# Fitting a minibinder to an RNA-binding protein from Thiomicrospira

A histidine, the only aromatic residue in the site, sat in a loop beside an acidic stretch of the target, an RNA-binding protein from Thiomicrospira. A 94-residue minibinder faced this site with a sheet of five strands.

Target sequence: MTTLTKTQLKYLKGLGHHLNPVILVGAQGITDNLLKELNNALSHHELIKIKIAHDDRDARRAMNDEILTASKAQLVGAIGKTFILYRTNPKEPKISLPR

Starting binder sequence: SEEEEEKEELKEFAKRLGIKSKAYRQRKFLAVRLKKGDDWLLIILQERKDGSWQLFAFYNKNGKPHYFKRRLKKLSTRELYEIARRVILRILGQ

The two are predicted to dock like this:
């Protein structure tokens, strides 16, 4: 997996800050259907925002870590209960990263 | 390898209890997702900077979500998987 540079990370954070969450991790937890939806969203958009509806911040981080591992995505930023995830689609690139 | 043997043993343990399982292992992280009927369990074990481990358990029983966390000591690979099996049995066993 290609590591994002500091410049690329800052660029993606700027883009991601304006996104609305497209996936809610709620009472049903992390299901196969959720991961399938996540994979589709990452393939289509490359940069997405998700919300993890859990009151404990340590629990939210742990759940996000599992999501990152399962989807092979990278963490771009975290604000409150929201997380910005990135995964390139090399067959159909959507986002041009700076050098 | 010990990791692959422990991972396979965990899958067989769950299977004998009628539980579907999927495990993800990284250097400082073990996650196990389990399903038994409508009940589900997510176990996350994470190594802290000081070498101790943190357990998170997220599960659904009878349509209601539950959650607990517990700080653990420094653990060997075998101990990590033994703890995971113990949590599986406690929450989804019977």

Every structure and effect on binding here came from computational prediction, and none was measured.

The histidine was the target's H54, with D56 close by. A helical stretch followed, presenting D58, A59, A62, M63, D65, E66, T69 and A70, while another loop and the start of a helix supplied A27 through D32. Each candidate was built from the best design so far and compared with it.

## The outer strands of the sheet

My read on Y to A at position 67 was a probable loss in predicted affinity. On the binder's fifth strand, the tyrosine had rested against the target's H54, D56 and A59 and formed a hydrogen bond with D56. Alanine offered neither ring nor hydroxyl, and the complex could not be modelled with confidence, leaving open which mattered more.

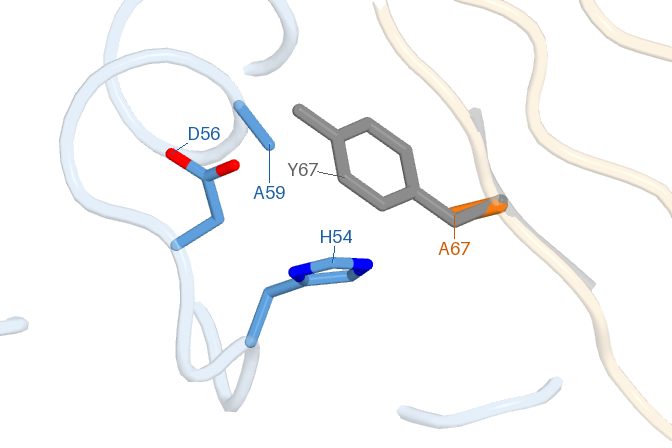
Y to A at binder position 67, with the old side chain in gray, the new one in orange and the target's H54, D56 and A59 in blue. The close-ups each come from a single predicted structure, whose polar contacts are dashed; some don't hold up in repeat predictions, and the text doesn't count them.

Against the target, Y to T at position 24 made for a much better predicted binder. This first-strand tyrosine had lain across the target's E66, T69 and A70, whereas threonine touched only T69. However, the binder's Q26 now reached T69 and its A31 reached E66, suggesting that the bulky ring had held the sheet away from the helix. T24 was carried forward.

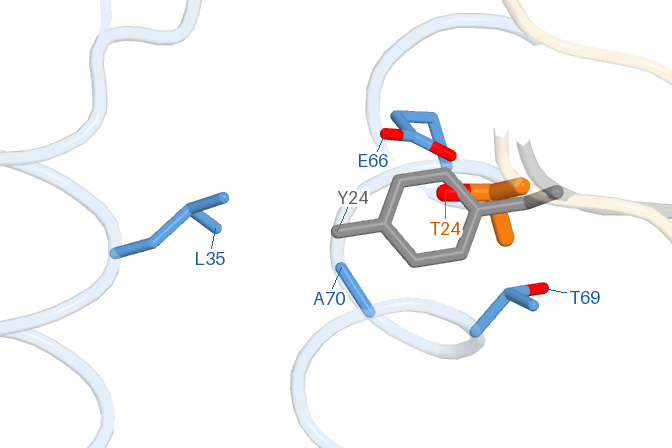
Y to T at binder position 24, with the target's L35, E66, T69 and A70.

Predicted binding after Y replaced K at position 69 was sharply reduced. On the fifth strand, the binder's lysine had made salt bridges with the target's D56 and D58. The candidate yielded no reliable structure, but an uncharged ring would be a poor substitute for a positive charge beside those aspartates.

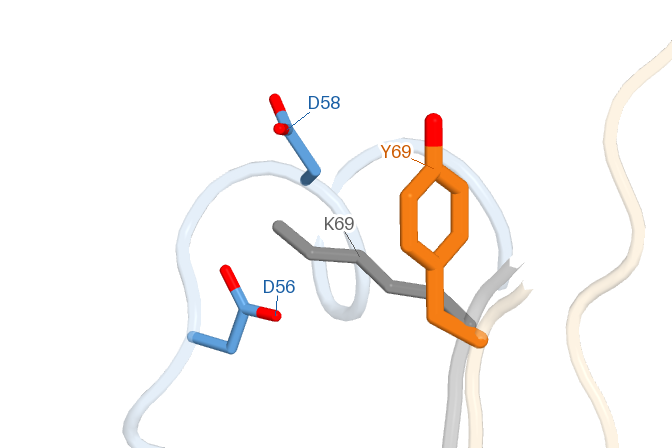
K to Y at binder position 69, with the target's D56 and D58.

I read Y to M at position 67 as a large loss in predicted affinity. Methionine kept contact with the target's D56 but gave up the hydrogen bond and the packing against H54 and A59. A new hydrogen bond from the binder's T24 to the target's E66 did not compensate. A flexible chain apparently covered this patch less well than a flat ring.

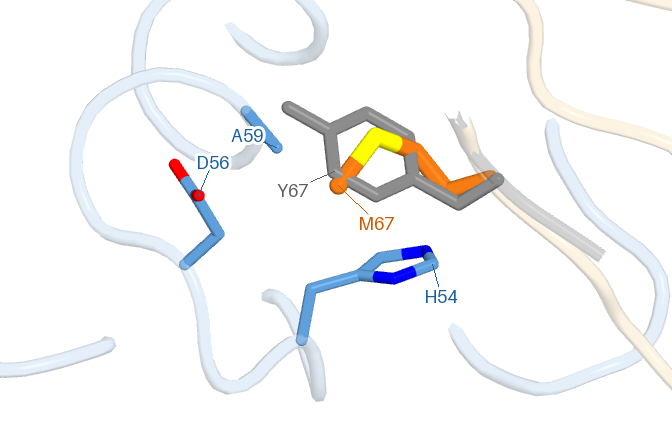
Y to M at binder position 67, with the target's H54, D56 and A59.

## The middle of the sheet and the histidine loop

Together, A to M at position 31, F to W at position 56 and F to L at position 58 made for a far worse predicted binder. The binder's second-strand A31 had touched the target's E66. On the fourth strand, F56 had covered the target's D58, A59 and A62, and F58 its H54, A59 and M63. With no dependable model of the complex, this candidate alone could not show which change was responsible.

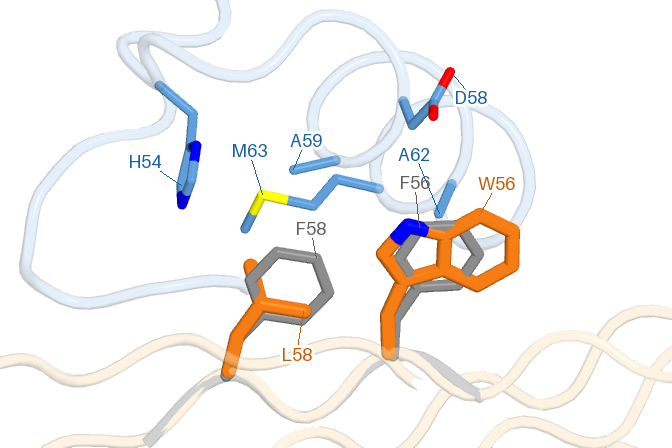
F to W at binder position 56 and F to L at position 58, laid onto the earlier design's pose, with the target's H54, D58, A59, A62 and M63.

Modelled binding after Y to Q at position 67 fell steeply. Glutamine could in principle have hydrogen-bonded to the target's D56, but it lacked the broad face that tyrosine laid against H54 and A59. Its actual contacts were unknown because the placement was uncertain.

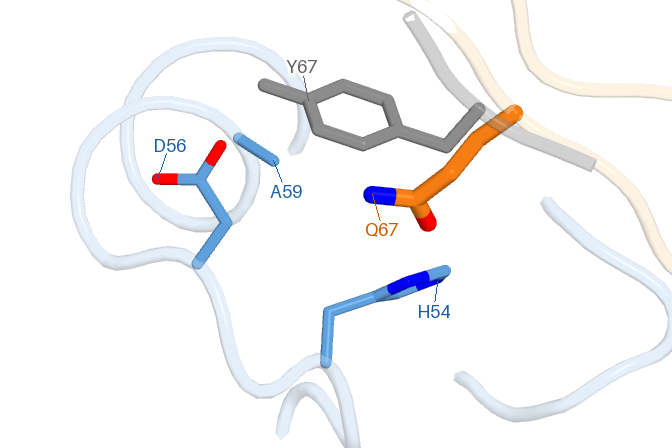
Y to Q at binder position 67, with the target's H54, D56 and A59.

My read on A to M at position 31, this time alone, was a heavy loss in predicted affinity, with no trustworthy structure. The binder's alanine had sat directly against the target's E66, so a long side chain probably had nowhere to go. This change could have sufficed to sink the earlier triple candidate, which therefore said little about positions 56 and 58.

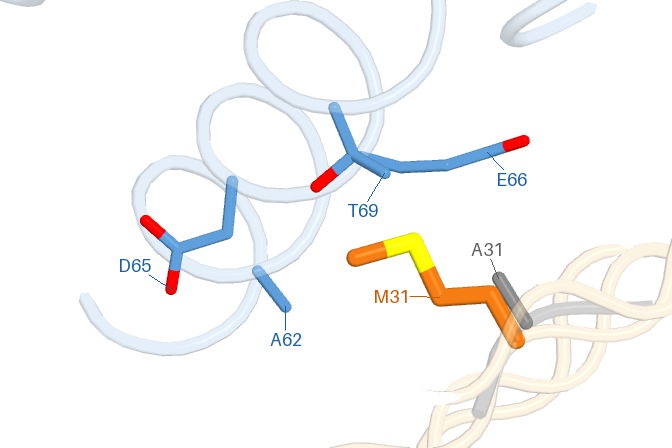
A to M at binder position 31, with the target's A62, D65, E66 and T69.

Even the more modest A to V at position 31 made for a much worse predicted binder. Valine still touched the target's E66, but the binder's T24 and Q26 lost the target's T69, and its F29 lost D65. The extra methyl groups seemed to act as a wedge, preserving their own contact while lifting the neighbors off the helix.

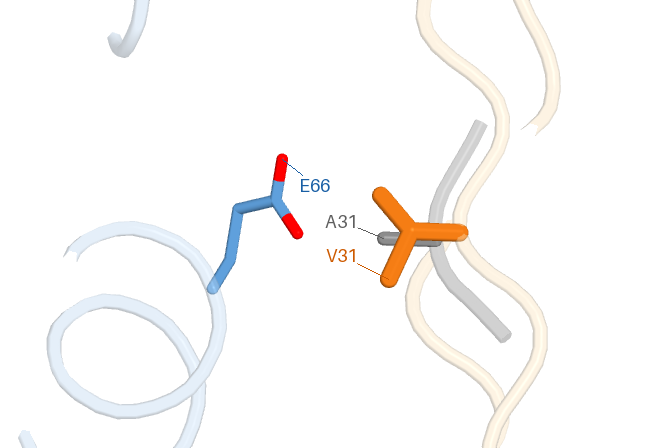
A to V at binder position 31, with the target's E66.

Predicted binding after K to F at position 22, A to H at position 31 and R to Y at position 33 was greatly reduced. The binder's first-strand K22 had only grazed the target's D32, and A31 had met E66. Its second-strand R33 had lain against the target's I30 and formed salt bridges with D32 and E66. Lost charge and crowding at position 31 were both plausible causes, but the changes came together and the resulting model was unreliable.

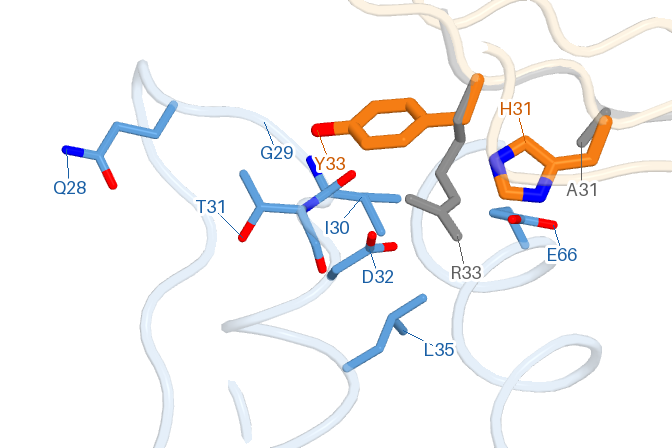
R to Y at binder position 33 and A to H at position 31, laid onto the earlier design's pose, with the target's Q28, G29, I30, T31, D32, L35 and E66.

I read F to Y at position 58 as a major loss in expected affinity. The binder's phenylalanine had fitted against the target's H54, A59 and M63, while the tyrosine version could not be placed confidently. The only addition was a hydroxyl, which may have lacked room or a polar partner in this largely nonpolar spot.

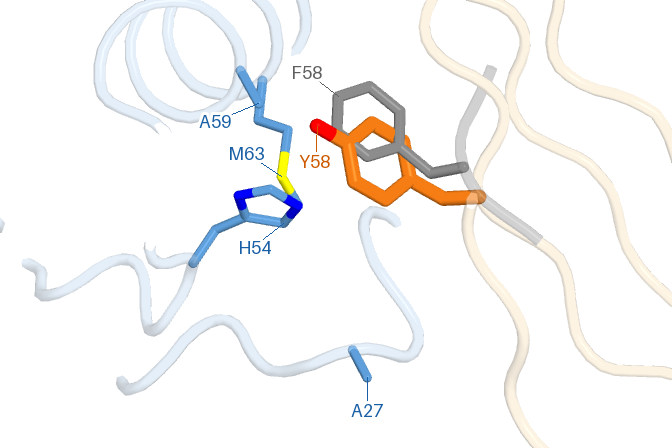
F to Y at binder position 58, with the target's A27, H54, A59 and M63.

## Along the acidic helix and its flanking loops

Against the target, T to N at position 24 left the predicted binder essentially unchanged. Asparagine kept threonine's contact with the target's T69 and added a hydrogen bond to E66, for no evident gain. Being compact and polar seemed to matter more than the exact side chain, and T24 stayed.

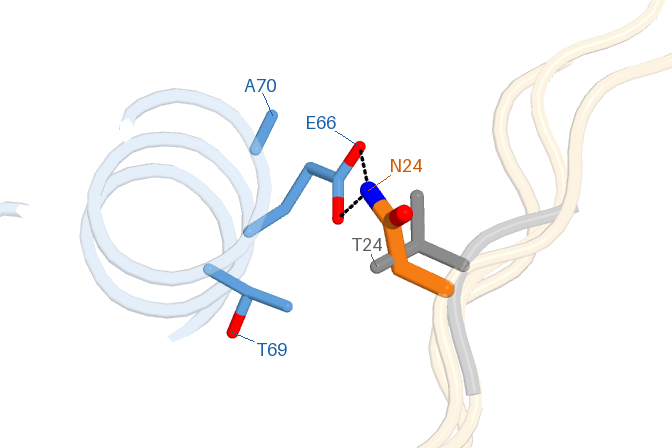
T to N at binder position 24, with the target's E66, T69 and A70.

Computed binding after F to M at position 56, N to Y at position 60 and Y to S at position 67 dropped markedly, and no convincing complex emerged. The candidate removed the binder's ring over the target's D58, A59 and A62, along with its ring over H54, D56 and A59. The binder's fourth-strand N60 had merely brushed the target's A27. Losing aromatic cover was a reasonable explanation, although no single change could be blamed.

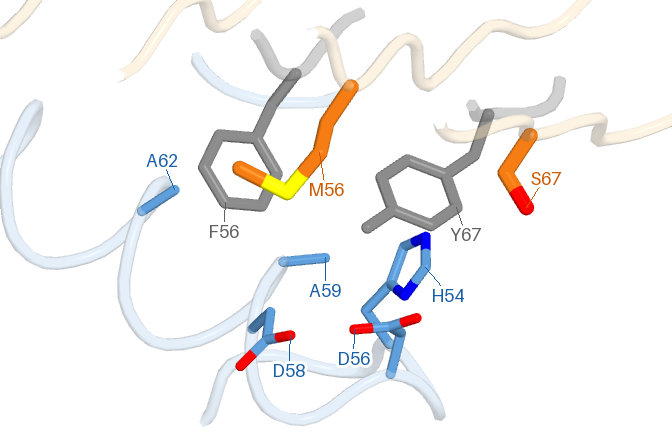
F to M at binder position 56 and Y to S at position 67, with the target's H54, D56, D58, A59 and A62.

My read on Y to V at position 67 was a large loss in predicted affinity. Valine hardly reached the target's A59 and left H54 and D56 altogether. The binder's W40 gained packing and a backbone hydrogen bond at the target's A27, but these apparently could not replace the ring's contacts.

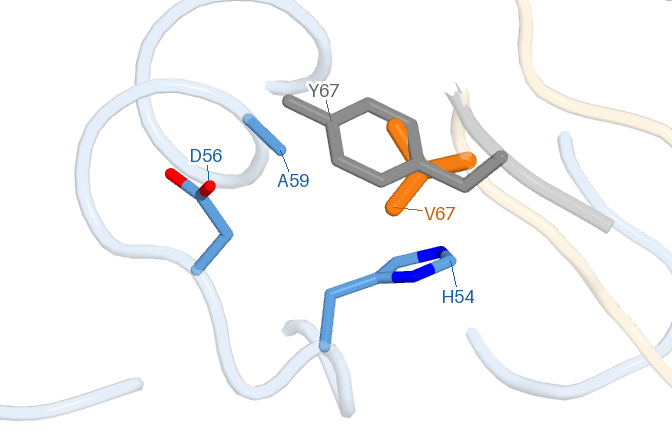
Y to V at binder position 67, with the target's H54, D56 and A59.

Together, Q to T at position 26, F to L at position 29 and Q to K at position 46 made for a better predicted binder. On the first strand, T26 only skimmed the target's T69, where glutamine had packed. On the second, L29 kept the target's D65 but gave up phenylalanine's contacts with E66 and T69. On the third, K46 traded glutamine's hydrogen bond to the target's D65 and contact with A62 for a salt bridge to D65.

Elsewhere, the binder's T24 gained a hydrogen bond to the target's E66, and its L42 reached M63. Better charge pairing or closer seating could have explained the gain, but no change was tested alone. All three entered the best design so far.

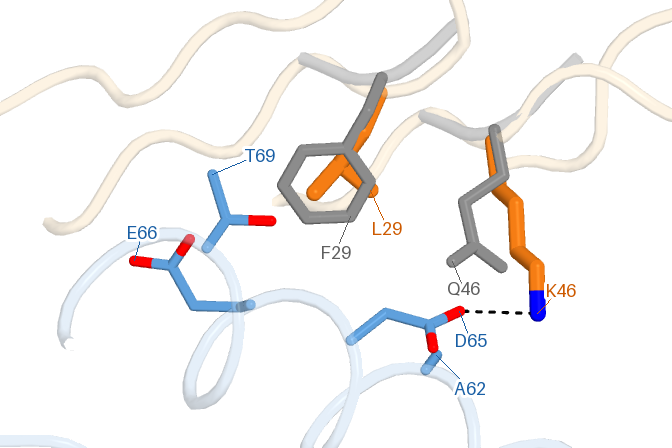
F to L at binder position 29 and Q to K at position 46, with the target's A62, D65, E66 and T69.

Predicted binding after R to W at position 33 was strongly reduced. Arginine had bridged the target's D32 and E66, packed against I30 and hydrogen-bonded to its backbone. Tryptophan made only glancing contact with I30 and T31. The binder's K22, T24 and L42 also lost their respective contacts with the target's D32, E66 and M63. As in the candidate with tyrosine here, a neutral ring seemed ill suited to a position between acids.

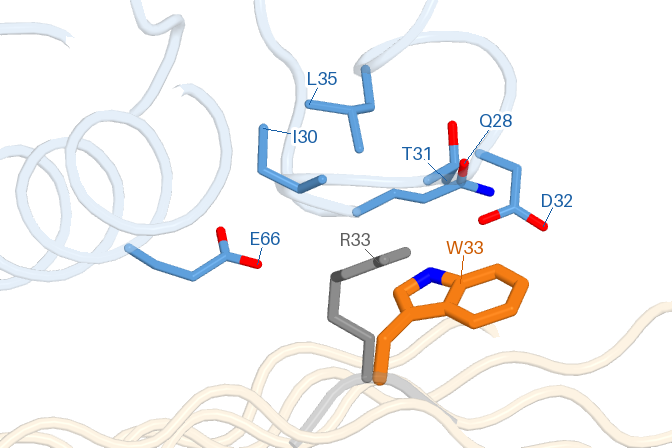
R to W at binder position 33, with the target's Q28, I30, T31, D32, L35 and E66.

## The edges of the interface

I read Y to L at position 67 as a probable loss in modelled affinity. Leucine touched the target's D56 without the hydrogen bond and missed H54 and A59. The binder's K69 also lost its salt bridge to the target's D58, and its K22 left D32. Hydrophobicity alone appeared insufficient, though the contacts did not explain why leucine and alanine cost less than methionine or valine.

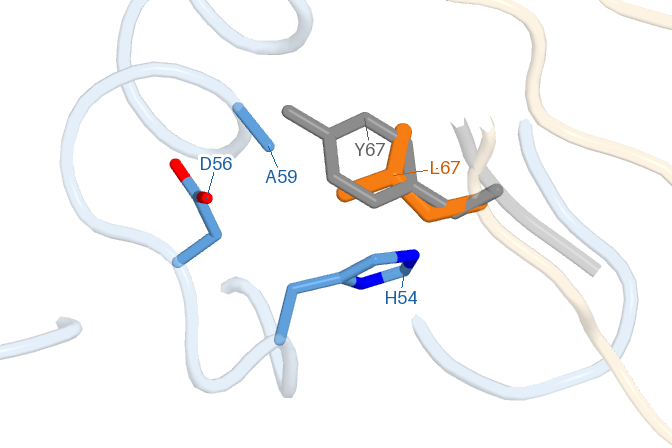
Y to L at binder position 67, with the target's H54, D56 and A59.

Against the target, T to N at position 26 made for a better predicted binder. Where threonine had scarcely touched the target's T69, asparagine packed against it and formed a hydrogen bond, and the binder's L29 now reached T69 too. The amide's extra reach probably suited that hydroxyl-bearing partner. N26 was carried forward.

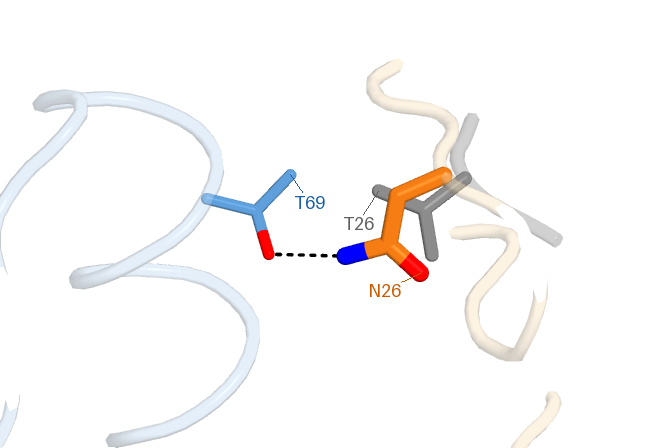
T to N at binder position 26, with the target's T69.

Predicted binding after Y to F at position 67 was about the same. Phenylalanine lost the hydrogen bond to the target's D56 but kept the packing against H54, D56 and A59. Since every nonaromatic replacement had fared worse, this suggested that the ring supplied most of tyrosine's value. Y67 was retained.

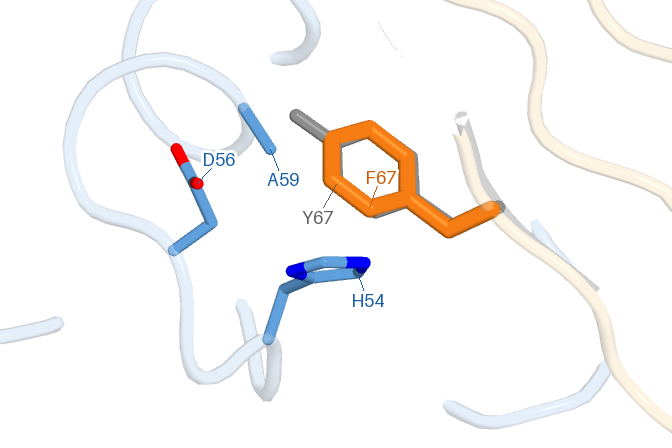
Y to F at binder position 67, with the target's H54, D56 and A59.

## The whole interface

The best design overall carried Y to T at position 24, Q to N at position 26, F to L at position 29 and Q to K at position 46. Its interface was modelled confidently, and it was predicted to bind far better than the starting design.

Final binder sequence: SEEEEEKEELKEFAKRLGIKSKATRNRKLLAVRLKKGDDWLLIILKERKDGSWQLFAFYNKNGKPHYFKRRLKKLSTRELYEIARRVILRILGQ

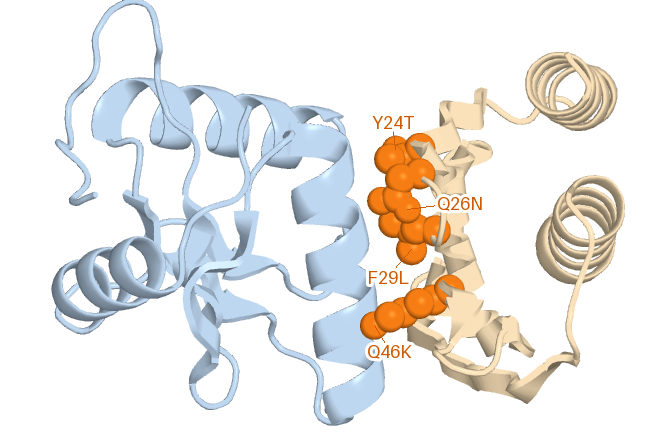
The final complex, with the target in pale blue, the binder in pale orange and the side chains that differ from the start as orange spheres.

Around the target's H54 and A59, the predictions favored aromatic rings: Y or F at binder position 67, and F over Y at position 58. The binder's F56, W40, L42 and I44 supplied further packing, although none was tested alone.

Opposite the target's acids, they favored positive charge, with binder R33 between D32 and E66 and binder K69 beside D56 and D58. The binder's K46, facing D65, fitted this pattern but was supported only in combination, as was L29.

Near the target's E66 and T69, they favored compact side chains: A at binder position 31, T or N at 24, and N at 26. The changes to avoid were added bulk at 24 or 31, a hydroxyl at 58, loss of the ring at 67, and neutral aromatics in place of the charges at 33 and 69.